The target was a diguanylate cyclase from Pseudomonadota.

Target sequence: MQELLRRELSVSHRRQTVLSFVYFGIDNFKAINDKFGHIEGDDVLKYIGKIMKKIVREVDIPCRYGGDEFCLILPDCANEDAEIICQRLIKAFNEVYPEYTLSIGISEASPHKHVDSQELIKIADGKMYLAKKETGSNICN

Starting minibinder sequence: SREEMLEVLEEMREMLEDPSEEAQDKAFYYFVMYIDDDGEEDEELDDELWEVYEKIWDKVQAQ

Backbone model:
């Protein structure tokens, strides 16, 4: 994941385009597995992949970071537009799983500066953490 | 398409023989981009895409 993001940041800098990075997770995923079993947990993860396909462009890069945590690398996408994409992600997720929630953090890389991939990830992770503090599905941008 | 899904599955099975973080990322990209192909969805192949991807994920995480 970090190597993919580093490559895309280099491309965005050369093209003088903005890049957004999305980091999100399924809230209380361990509790879902514990209460409903690992088949349900796997179905939720598989469905996340299906809705990611519906919301990404061909140039976007979906990634999995952890067991229940995912990323989107969104080239040529301002954080304002990335938030709209994340709202569509939440809507699609809740159409099948209205009882489960997502926590989402968004960070943006300006094309006018050198942007470190580790810093961009850290910012998005911190924003996802803040989103977790609120009930329901939340986006922190 | 079904043909594209079968080609992707073959490549992902090769990744199982040499699992790496790069293979893990590529396999997830393949899973997402090919699992819900427009109007040609094949539930059995979708399940197999997930299964092979999950095996790659598990092997890399165990390293």
């Amino acid at each position: 994941m970090q190597e993919l993001l580093r490559r895309e940041l280099s491309v965005s800098h050369r093209r003088q385009t903005v890049l957004s990075f999305v980091y999100f997770g399924i809230d209380n995923f361990k509790a879902i597995n514990d209460k409903f079993g690992h088949i349900e947990g796997d179905d939720v993860l598989k469905y996340i992949g299906k809705i990611m396909k519906k919301i990404v462009r061909e140039v976007d890069i979906p990634c999995r970071y952890g067991g229940d945590e995912f990323c989107l690398i969104l080239p040529d996408c301002a954080n304002e537009d990335a938030e709209i994409i994340c709202q569509r992600l939440i809507k699609a997720f809740n159409e099948v799983y209205p009882e489960y929630t997502l926590s989402i953090g968004i960070s943006e890389a300006s094309p006018h500066k050198h942007v470190d991939s580790q810093e961009l990830i850290k910012i998005a992770d911190g924003k996802m953490y803040l989103a977790k503090k609120e009930t329901g599905s939340n986006i922190c941008n | 398409s079904r043909e594209e899904m079968l080609e992707v599955l073959e490549e992902m099975r090769e990744m199982l023989e040499d699992p790496s973080e790069e293979a893990q990322d590529k396999a997830f990209y393949y899973f997402v981009m090919y699992i819900d192909d427009d109007g040609e969805e094949d539930e059995e192949l979708d399940d197999e895409l997930w299964e092979v991807y999950e095996k790659i994920w598990d092997k890399v995480q165990a390293q």

All structures and binding effects described here were computed, and only experiments could confirm them.

## Round 1: Tyr53Phe/Glu54Leu

In the binder's third helix, Tyr53 hydrogen-bonded to and lay against target Arg64, while Glu54 sat near the like-charged target Asp42. Tyr53Phe/Glu54Leu was predicted to be neutral, so the starting design remained the parent sequence. Phe53 still touched Arg64 but without the hydrogen bond, and Leu54 hardly reached the target. Relief of the repulsion may have offset the lost bond.

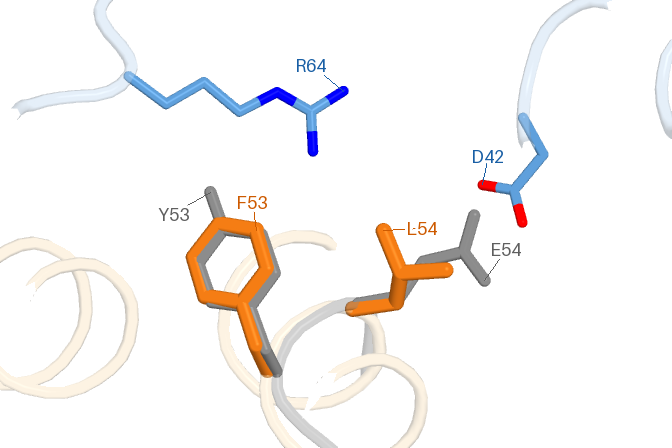
Tyr53Phe/Glu54Leu beside target Asp42 and Arg64, with old side chains gray, new ones orange and target residues blue. Each close-up shows one of several predicted models, with close polar atoms joined by dashes; the text goes by what most predictions agree on, which may be fewer bonds.

## Round 2: Asp18Asn/Asp47Glu/Lys55Glu

Of these binder residues, only Asp47 in helix 3 engaged the target, through a salt bridge to Lys46. Predicted affinity was essentially unchanged, and the parent sequence stayed. Glu47 kept the bridge, as suits a conserved charge, positions 18 and 55 remained out of contact, and binder Glu54 paired with target Arg64.

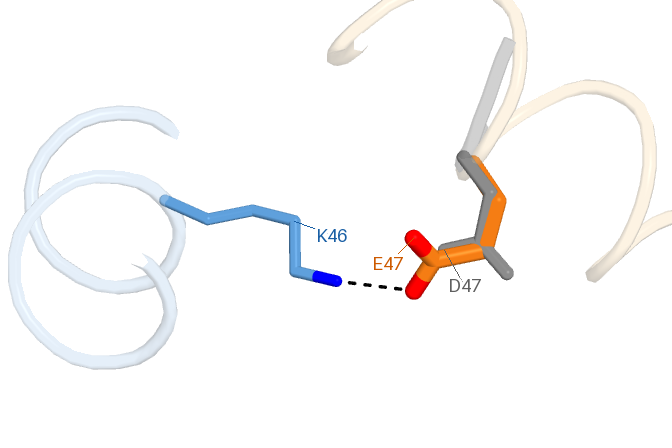
Asp47Glu beside target Lys46.

## Round 3: Asp37Gln/Asp47Trp

Binder loop residue Asp37 grazed target Lys53, and Asp47 paired with target Lys46. The variant was a poorer predicted binder and was dropped. Gln37 remained marginal, while Trp47 leaned on Lys46 with no charge to offer it. The lost salt bridge was the likelier cost, despite contacts gained elsewhere on helix 3.

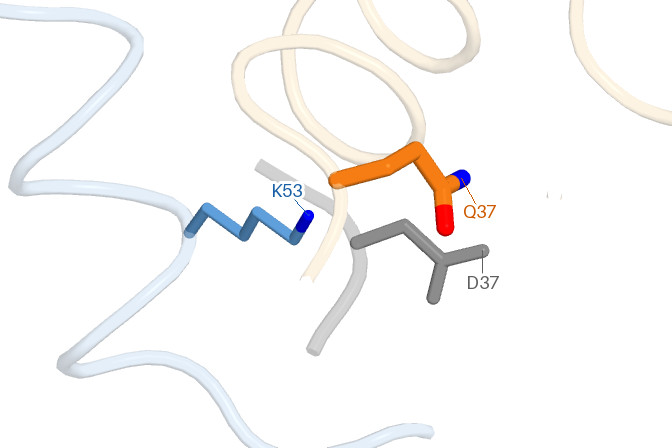
Asp37Gln near target Lys53.

## Round 4: Asp25Glu/Tyr34Phe/Tyr53Trp

In binder helix 2, Asp25 hydrogen-bonded to the target's Met1 backbone and touched its Leu4, while Tyr34 brushed its Lys53. Tyr53 held target Arg64. The modelled interface deteriorated sharply, and the parent sequence was kept. The variant could not be placed reliably, leaving no contacts to identify the cause.

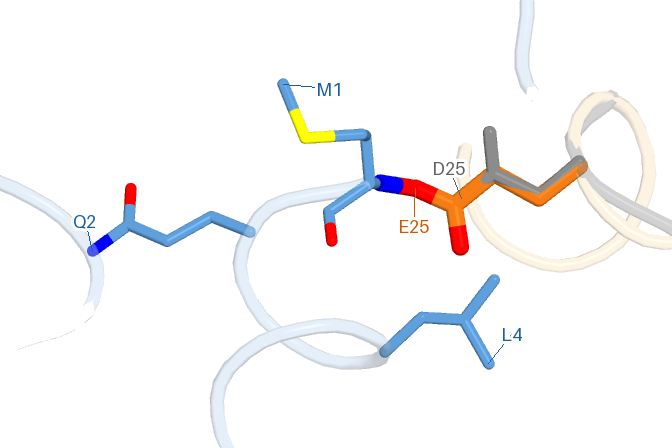
Asp25Glu with target Met1, Gln2 and Leu4.

## Round 5: Asp37Pro/Glu54Lys

Binder Asp37 only skimmed target Lys53, and Glu54 faced the acidic target Asp42. Predicted affinity increased, and this variant became the parent sequence. Pro37 settled against target Lys50, Lys53 and Lys54, and neighbouring Asp38 formed a salt bridge to the last of these. The binder's new Lys54 paired with target Asp42, although Tyr53 lost its packing against target Arg64. Both a stiffer loop and the switch from repulsion to attraction may have helped.

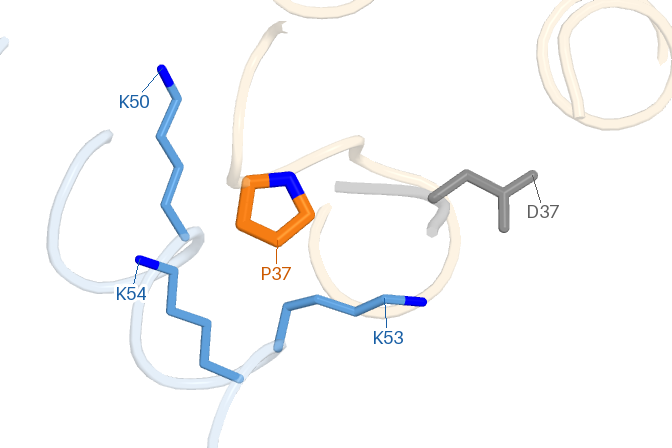
Asp37Pro with target Lys50, Lys53 and Lys54, the old binder overlaid on the new pose.

## Round 6: Phe28Leu/Met33Val

In helix 2, Phe28 nestled among target Met52, Pro62, Cys63, Arg64 and Phe70. Met33 touched target Val56, Glu58 and Pro62, and its backbone hydrogen-bonded to target Lys53. The predicted loss was large, and the variant was discarded. No dependable pose emerged, but both smaller side chains may have left hydrophobic surface uncovered.

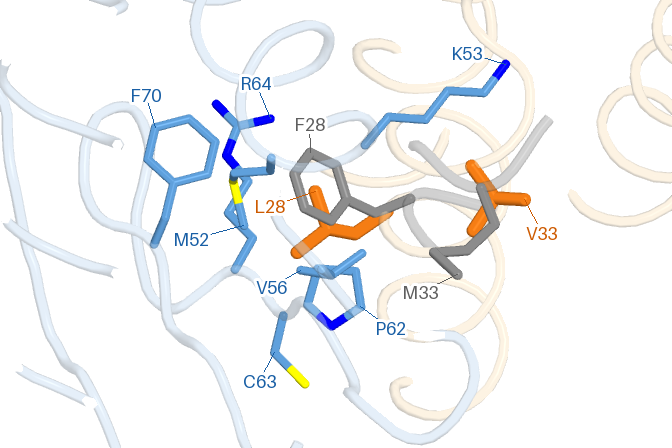
Phe28Leu/Met33Val among target Met52, Val56, Pro62, Cys63 and Phe70.

## Round 7: Asp25Tyr/Ile35Trp/Lys54His

Binder Asp25 contacted target Met1 and Leu4, loop residue Ile35 rested on target Lys50 and Lys53, and binder Lys54 paired with target Asp42. Predicted affinity decreased, so the parent sequence stood. Tyr25 kept the hydrogen bond to Met1, Trp35 lay on target Lys46 and Lys50, and His54 lost the salt bridge. Binder Phe31, Met33 and Pro37 also lost contacts, perhaps displaced by the bulky tryptophan.

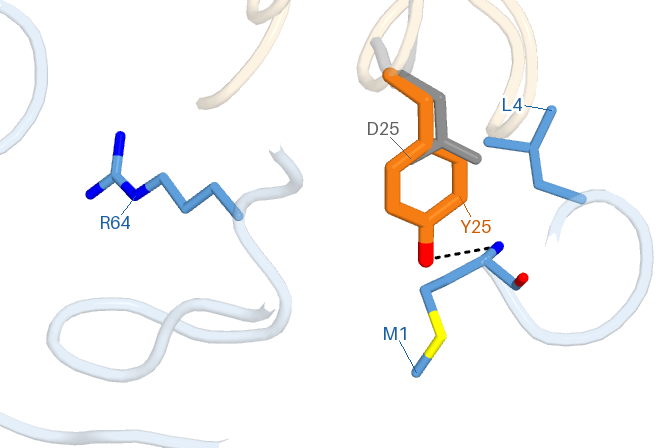
Asp25Tyr with target Met1, Leu4 and Arg64.

## Round 8: Tyr29Trp/Phe31Asp

Along helix 2, Tyr29 touched target Pro62 and Phe31 covered target Gly49. The pair of substitutions was predicted to be strongly deleterious and was rejected. No binding arrangement could be trusted. Glycine leaves a flat patch on a helix that probably suits a ring better than a carboxylate, though Trp29 may also have interfered.

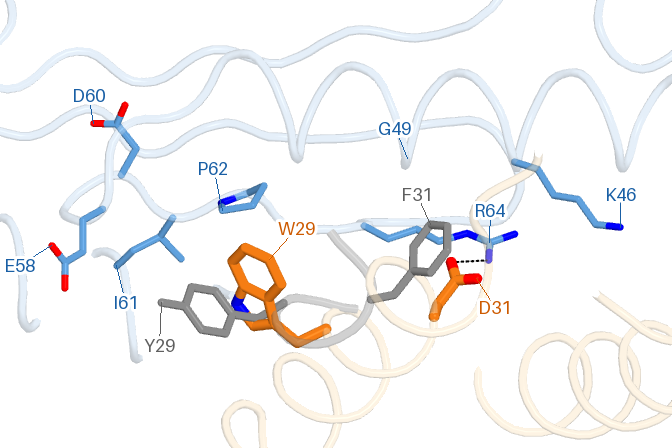
Tyr29Trp/Phe31Asp near target Lys46, Gly49, Ile61 and Pro62.

## Round 9: Phe28Trp/Trp50Ile

Phe28 occupied the site around target Pro62 and Phe70, while Trp50 in helix 3 lay on target Leu45 and Lys46. The variant was a much poorer predicted binder and was set aside. Trp28 kept the old partners and reached Leu45, but Ile50 lost Lys46, and binder Val32 and Pro37 shed contacts. Crowding at position 28, reduced coverage at 50, or both could have been responsible.

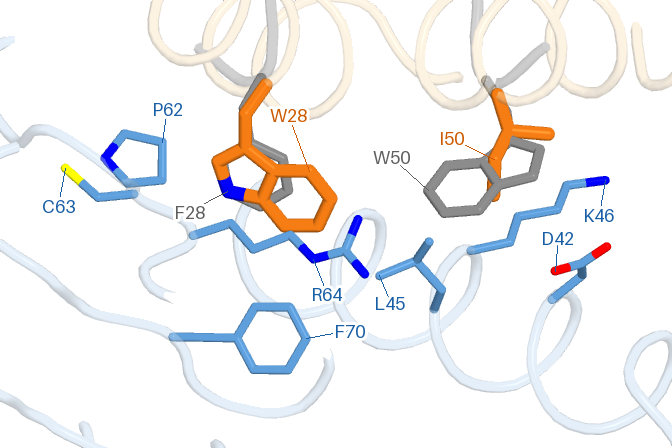
Phe28Trp/Trp50Ile with target Leu45, Lys46, Pro62 and Phe70.

## Round 10: Phe31Val/Ile35Thr/Lys54His

Binder Phe31 covered target Gly49, Ile35 touched target Lys50 and Lys53, and binder Lys54 bridged to target Asp42. Predicted affinity decreased steeply, and nothing was carried forward. Val31 made no lasting contact, Thr35 traded packing for a backbone hydrogen bond to Lys53, and His54 scarcely met the target. Valine was probably too short to replace the ring, although the other substitutions may have added to the loss.

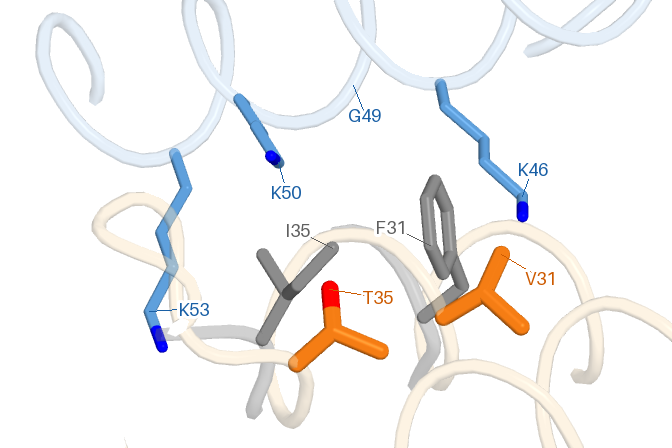
Phe31Val and Ile35Thr beside target Lys46, Gly49, Lys50 and Lys53.

## Round 11: Met33Leu/Pro37Asp

Met33 reached target Val56, Glu58 and Pro62, and Pro37 lay against target Lys50, Lys53 and Lys54. The modelled interface deteriorated, and the parent sequence was retained. Leu33 kept only the backbone bond to Lys53, Asp37 touched only target Lys54, and binder Asp38 lost its salt bridge. Branched leucine may have lacked methionine's flexible reach.

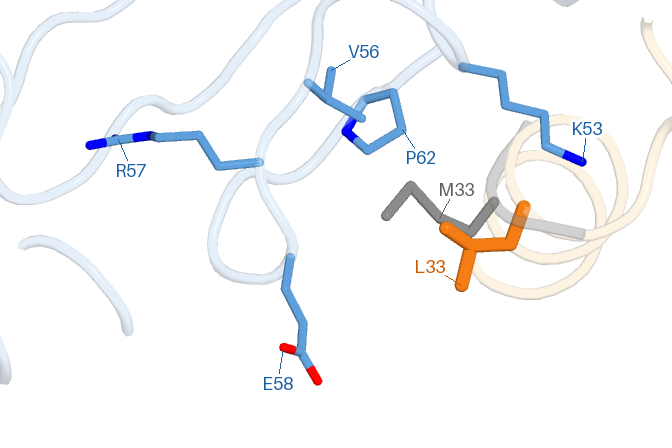
Met33Leu with target Lys53, Val56, Glu58 and Pro62.

## Round 12: Phe28Ile/Phe31Tyr/Pro37Glu

Phe28 filled its largely hydrophobic site, Phe31 covered target Gly49, and Pro37 met the target's lysines. The result was a large predicted loss, and the variant was dropped. Ile28 touched only target Cys63, whereas Tyr31 kept Gly49 and hydrogen-bonded to the backbone of target Lys46. Glu37 retained some packing, but binder Asp38 lost its bridge. Underfilling at position 28 seemed the likeliest cause.

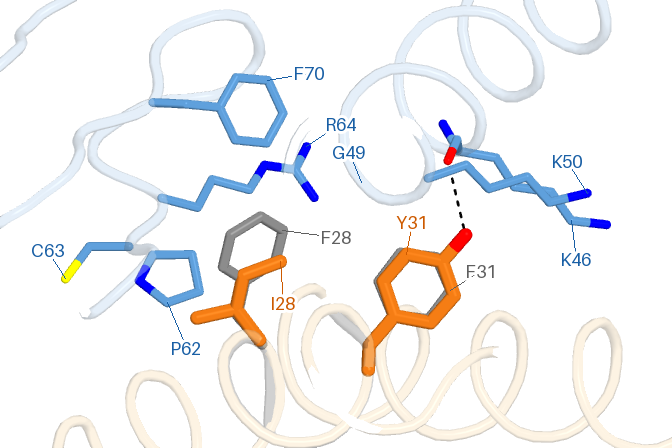
Phe28Ile/Phe31Tyr with target Lys46, Gly49, Cys63 and Phe70.

## Round 13: Val32Ser/Pro37Glu/Asp47Trp

Val32 in helix 2 sat against target Gly49, Met52, Lys53 and Pro62. Pro37 touched the target's lysine cluster, and Asp47 paired with target Lys46. The combination was predicted to be severely deleterious and was not kept. Ser32 and Trp47 made only glancing contacts, Glu37 missed target Lys50, and the salt bridges from binder positions 38 and 47 disappeared. Placing a small polar serine on nonpolar surface probably compounded those losses.

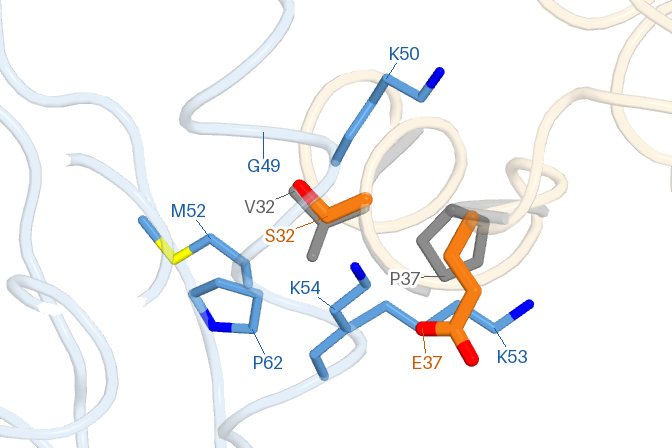
Val32Ser/Pro37Glu near target Met52, Lys53, Lys54 and Pro62.

## Round 14: Glu17Lys/Ile35Val/Trp57Phe

Glu17 in helix 1 had no stable target contact, Ile35 rested on target Lys50 and Lys53, and Trp57 in helix 3 lay over target Arg64 and Gly66. Predicted affinity held level, leaving the parent sequence in place. Val35 and Phe57 kept the same partners, suggesting that smaller side chains sufficed. Nearby, target Asp42 gained a hydrogen bond from binder Trp50 but also a like-charged neighbour in binder Glu51.

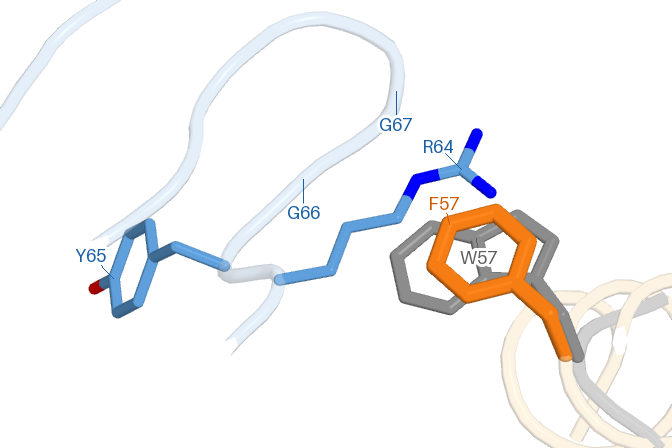
Trp57Phe beside target Arg64, Tyr65, Gly66 and Gly67.

## Round 15: Met33Gly/Tyr53Trp/Lys54Gln

Met33 covered the patch around target Val56, Tyr53 hydrogen-bonded to target Arg64, and binder Lys54 paired with target Asp42. This was a far poorer predicted binder and was discarded. It had no reliable pose. Glycine removes packing and can loosen a helix, but Tyr53Trp, shared with round 4, was also suspect.

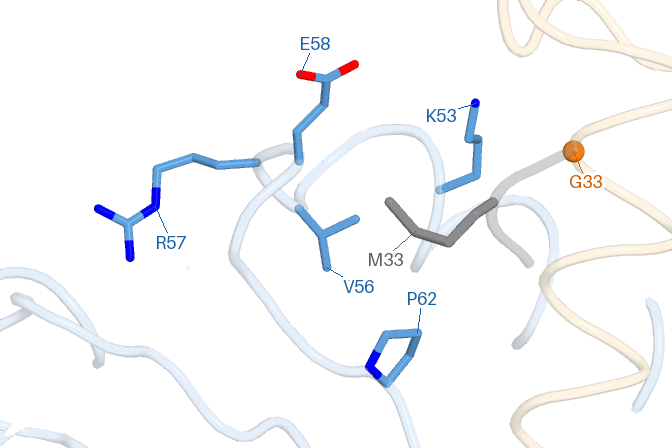
Met33Gly near target Val56, Glu58 and Pro62, the variant overlaid on the earlier design's pose.

## Round 16: Asp42Thr/Lys54Gln

The binder's own Asp42, in a loop, made no persistent contact, while its Lys54 bridged to the target's Asp42. The substitutions were predicted to be neutral and were not adopted. Thr42 stayed free, Gln54 hydrogen-bonded to target Arg64, and binder Tyr53 regained its packing there. These contacts may have compensated for the salt bridge, as the earlier histidine's faint ones apparently had not.

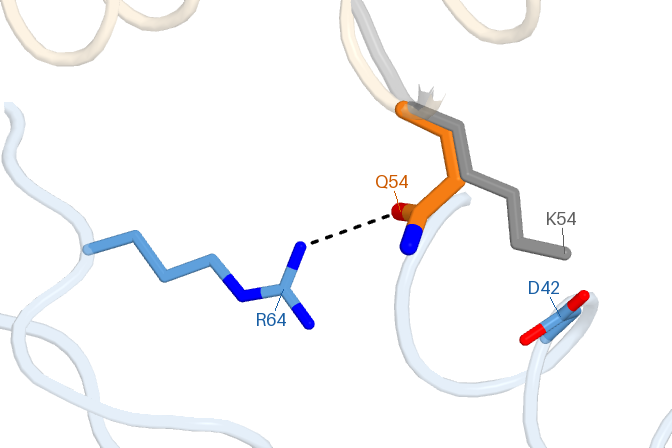
Binder Lys54Gln with target Asp42 and Arg64.

## Round 17: Ile35Lys/Pro37Asp

Ile35 and Pro37 both lay along the target's lysine cluster. Predicted affinity was about the same, and the parent sequence stayed. Asp37 lost contact, but Lys35 lay against target Lys53 and hydrogen-bonded to its backbone, while helix 2 exchanged some contacts for others. Proline thus appeared dispensable here, pointing tentatively to Met33Leu as the cost in round 11.

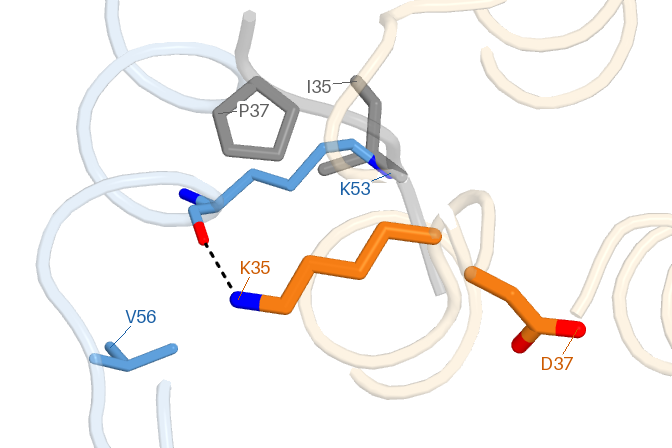
Ile35Lys/Pro37Asp with target Lys53 and Val56, the old binder overlaid on the new pose.

## Round 18: Asp46Asn/Tyr53Gln/Trp57Phe

In helix 3, Asp46 had no regular partner, Tyr53 hydrogen-bonded to target Arg64, and Trp57 covered target Arg64 and Gly66. The modelled interface improved, making this the parent sequence. Gln53 kept the hydrogen bond, Phe57 also reached target Gly67, and Asn46 brushed target Lys50. Binder Glu43 gained salt bridges to target Lys46 and Lys50, and Trp50 touched target Asp42. Smaller side chains may have let the helix seat better, although Trp57Phe had brought no predicted gain in the round 14 combination.

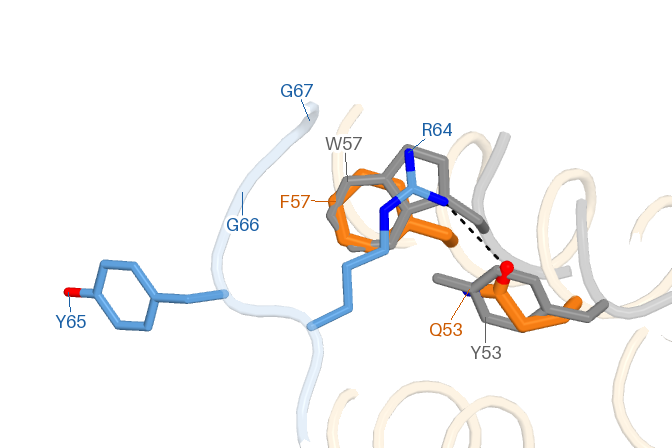
Tyr53Gln/Trp57Phe beside target Arg64, Tyr65, Gly66 and Gly67.

## Round 19: Tyr34Asn/Glu51Asp/Gln53Tyr

Tyr34 grazed target Lys53, Glu51 in helix 3 sat near the like-charged target Asp42, and Gln53 hydrogen-bonded to target Arg64. The outcome was a predicted loss, so the parent sequence was kept. Asn34 remained marginal, Asp51 was out of contact, and Tyr53 both bonded to and lay against Arg64. Binder Phe31 slipped off target Gly49, but otherwise the contacts did little to explain the result.

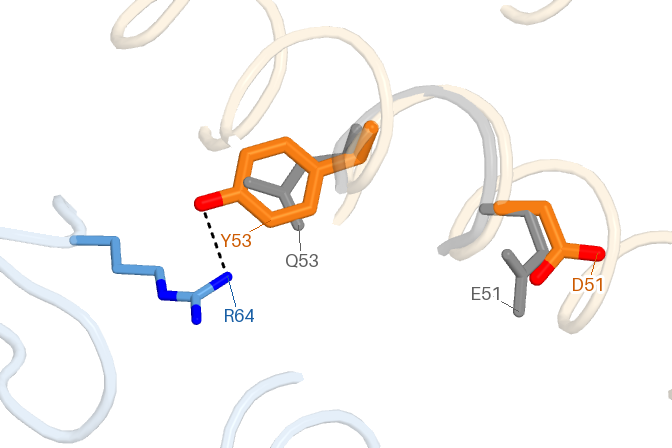
Glu51Asp/Gln53Tyr with target Arg64.

## What the predictions favored

The best design came from round 18 and carried Asp37Pro/Asp46Asn/Tyr53Gln/Glu54Lys/Trp57Phe. It was a far better predicted binder than the start, with a confidently modelled interface.

Final sequence: SREEMLEVLEEMREMLEDPSEEAQDKAFYYFVMYIDPDGEEDEELNDELWEVQKKIFDKVQAQ

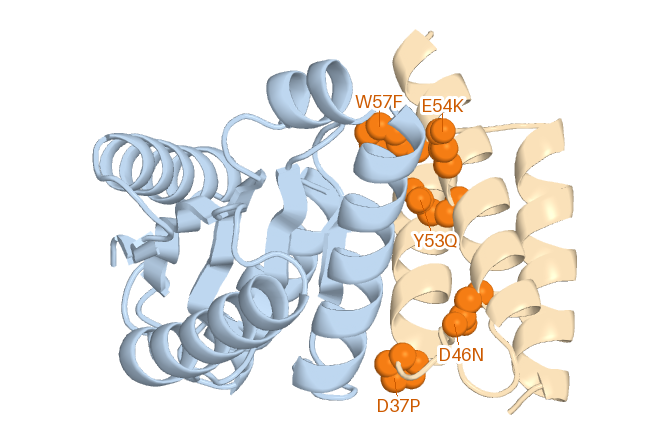
The final complex, with the target pale blue, the binder pale orange and side chains that differ from the start as orange spheres.

Because substitutions always came in groups, preferences at single positions remained inferences. The predictions favored a closely fitted hydrophobic face on binder helix 2: phenylalanine at 28 against target Met52, Pro62 and Phe70, an aromatic ring at 31 over target Gly49, a compact nonpolar residue at 32, and methionine at 33 reaching target Val56. Every variant that altered this face was a poorer predicted binder.

Around that core, they favored acidic binder residues at 38, 43 and 47 facing the target's lysines, and tryptophan at 50 over target Leu45 and Lys46. The best design also had glutamine at 53 bonding to target Arg64, and an aromatic ring at 57 against the target's glycine loop. Binder position 54 suited a long polar side chain, lysine or glutamine, able to reach target Asp42 or Arg64. The loop at 35 and 37 accepted more than one solution.

The predictions argued against resizing Phe28, shortening or adding polarity to the nonpolar side chains at 31 to 33, placing tryptophan at 35, 47 or 53, and using histidine at 54.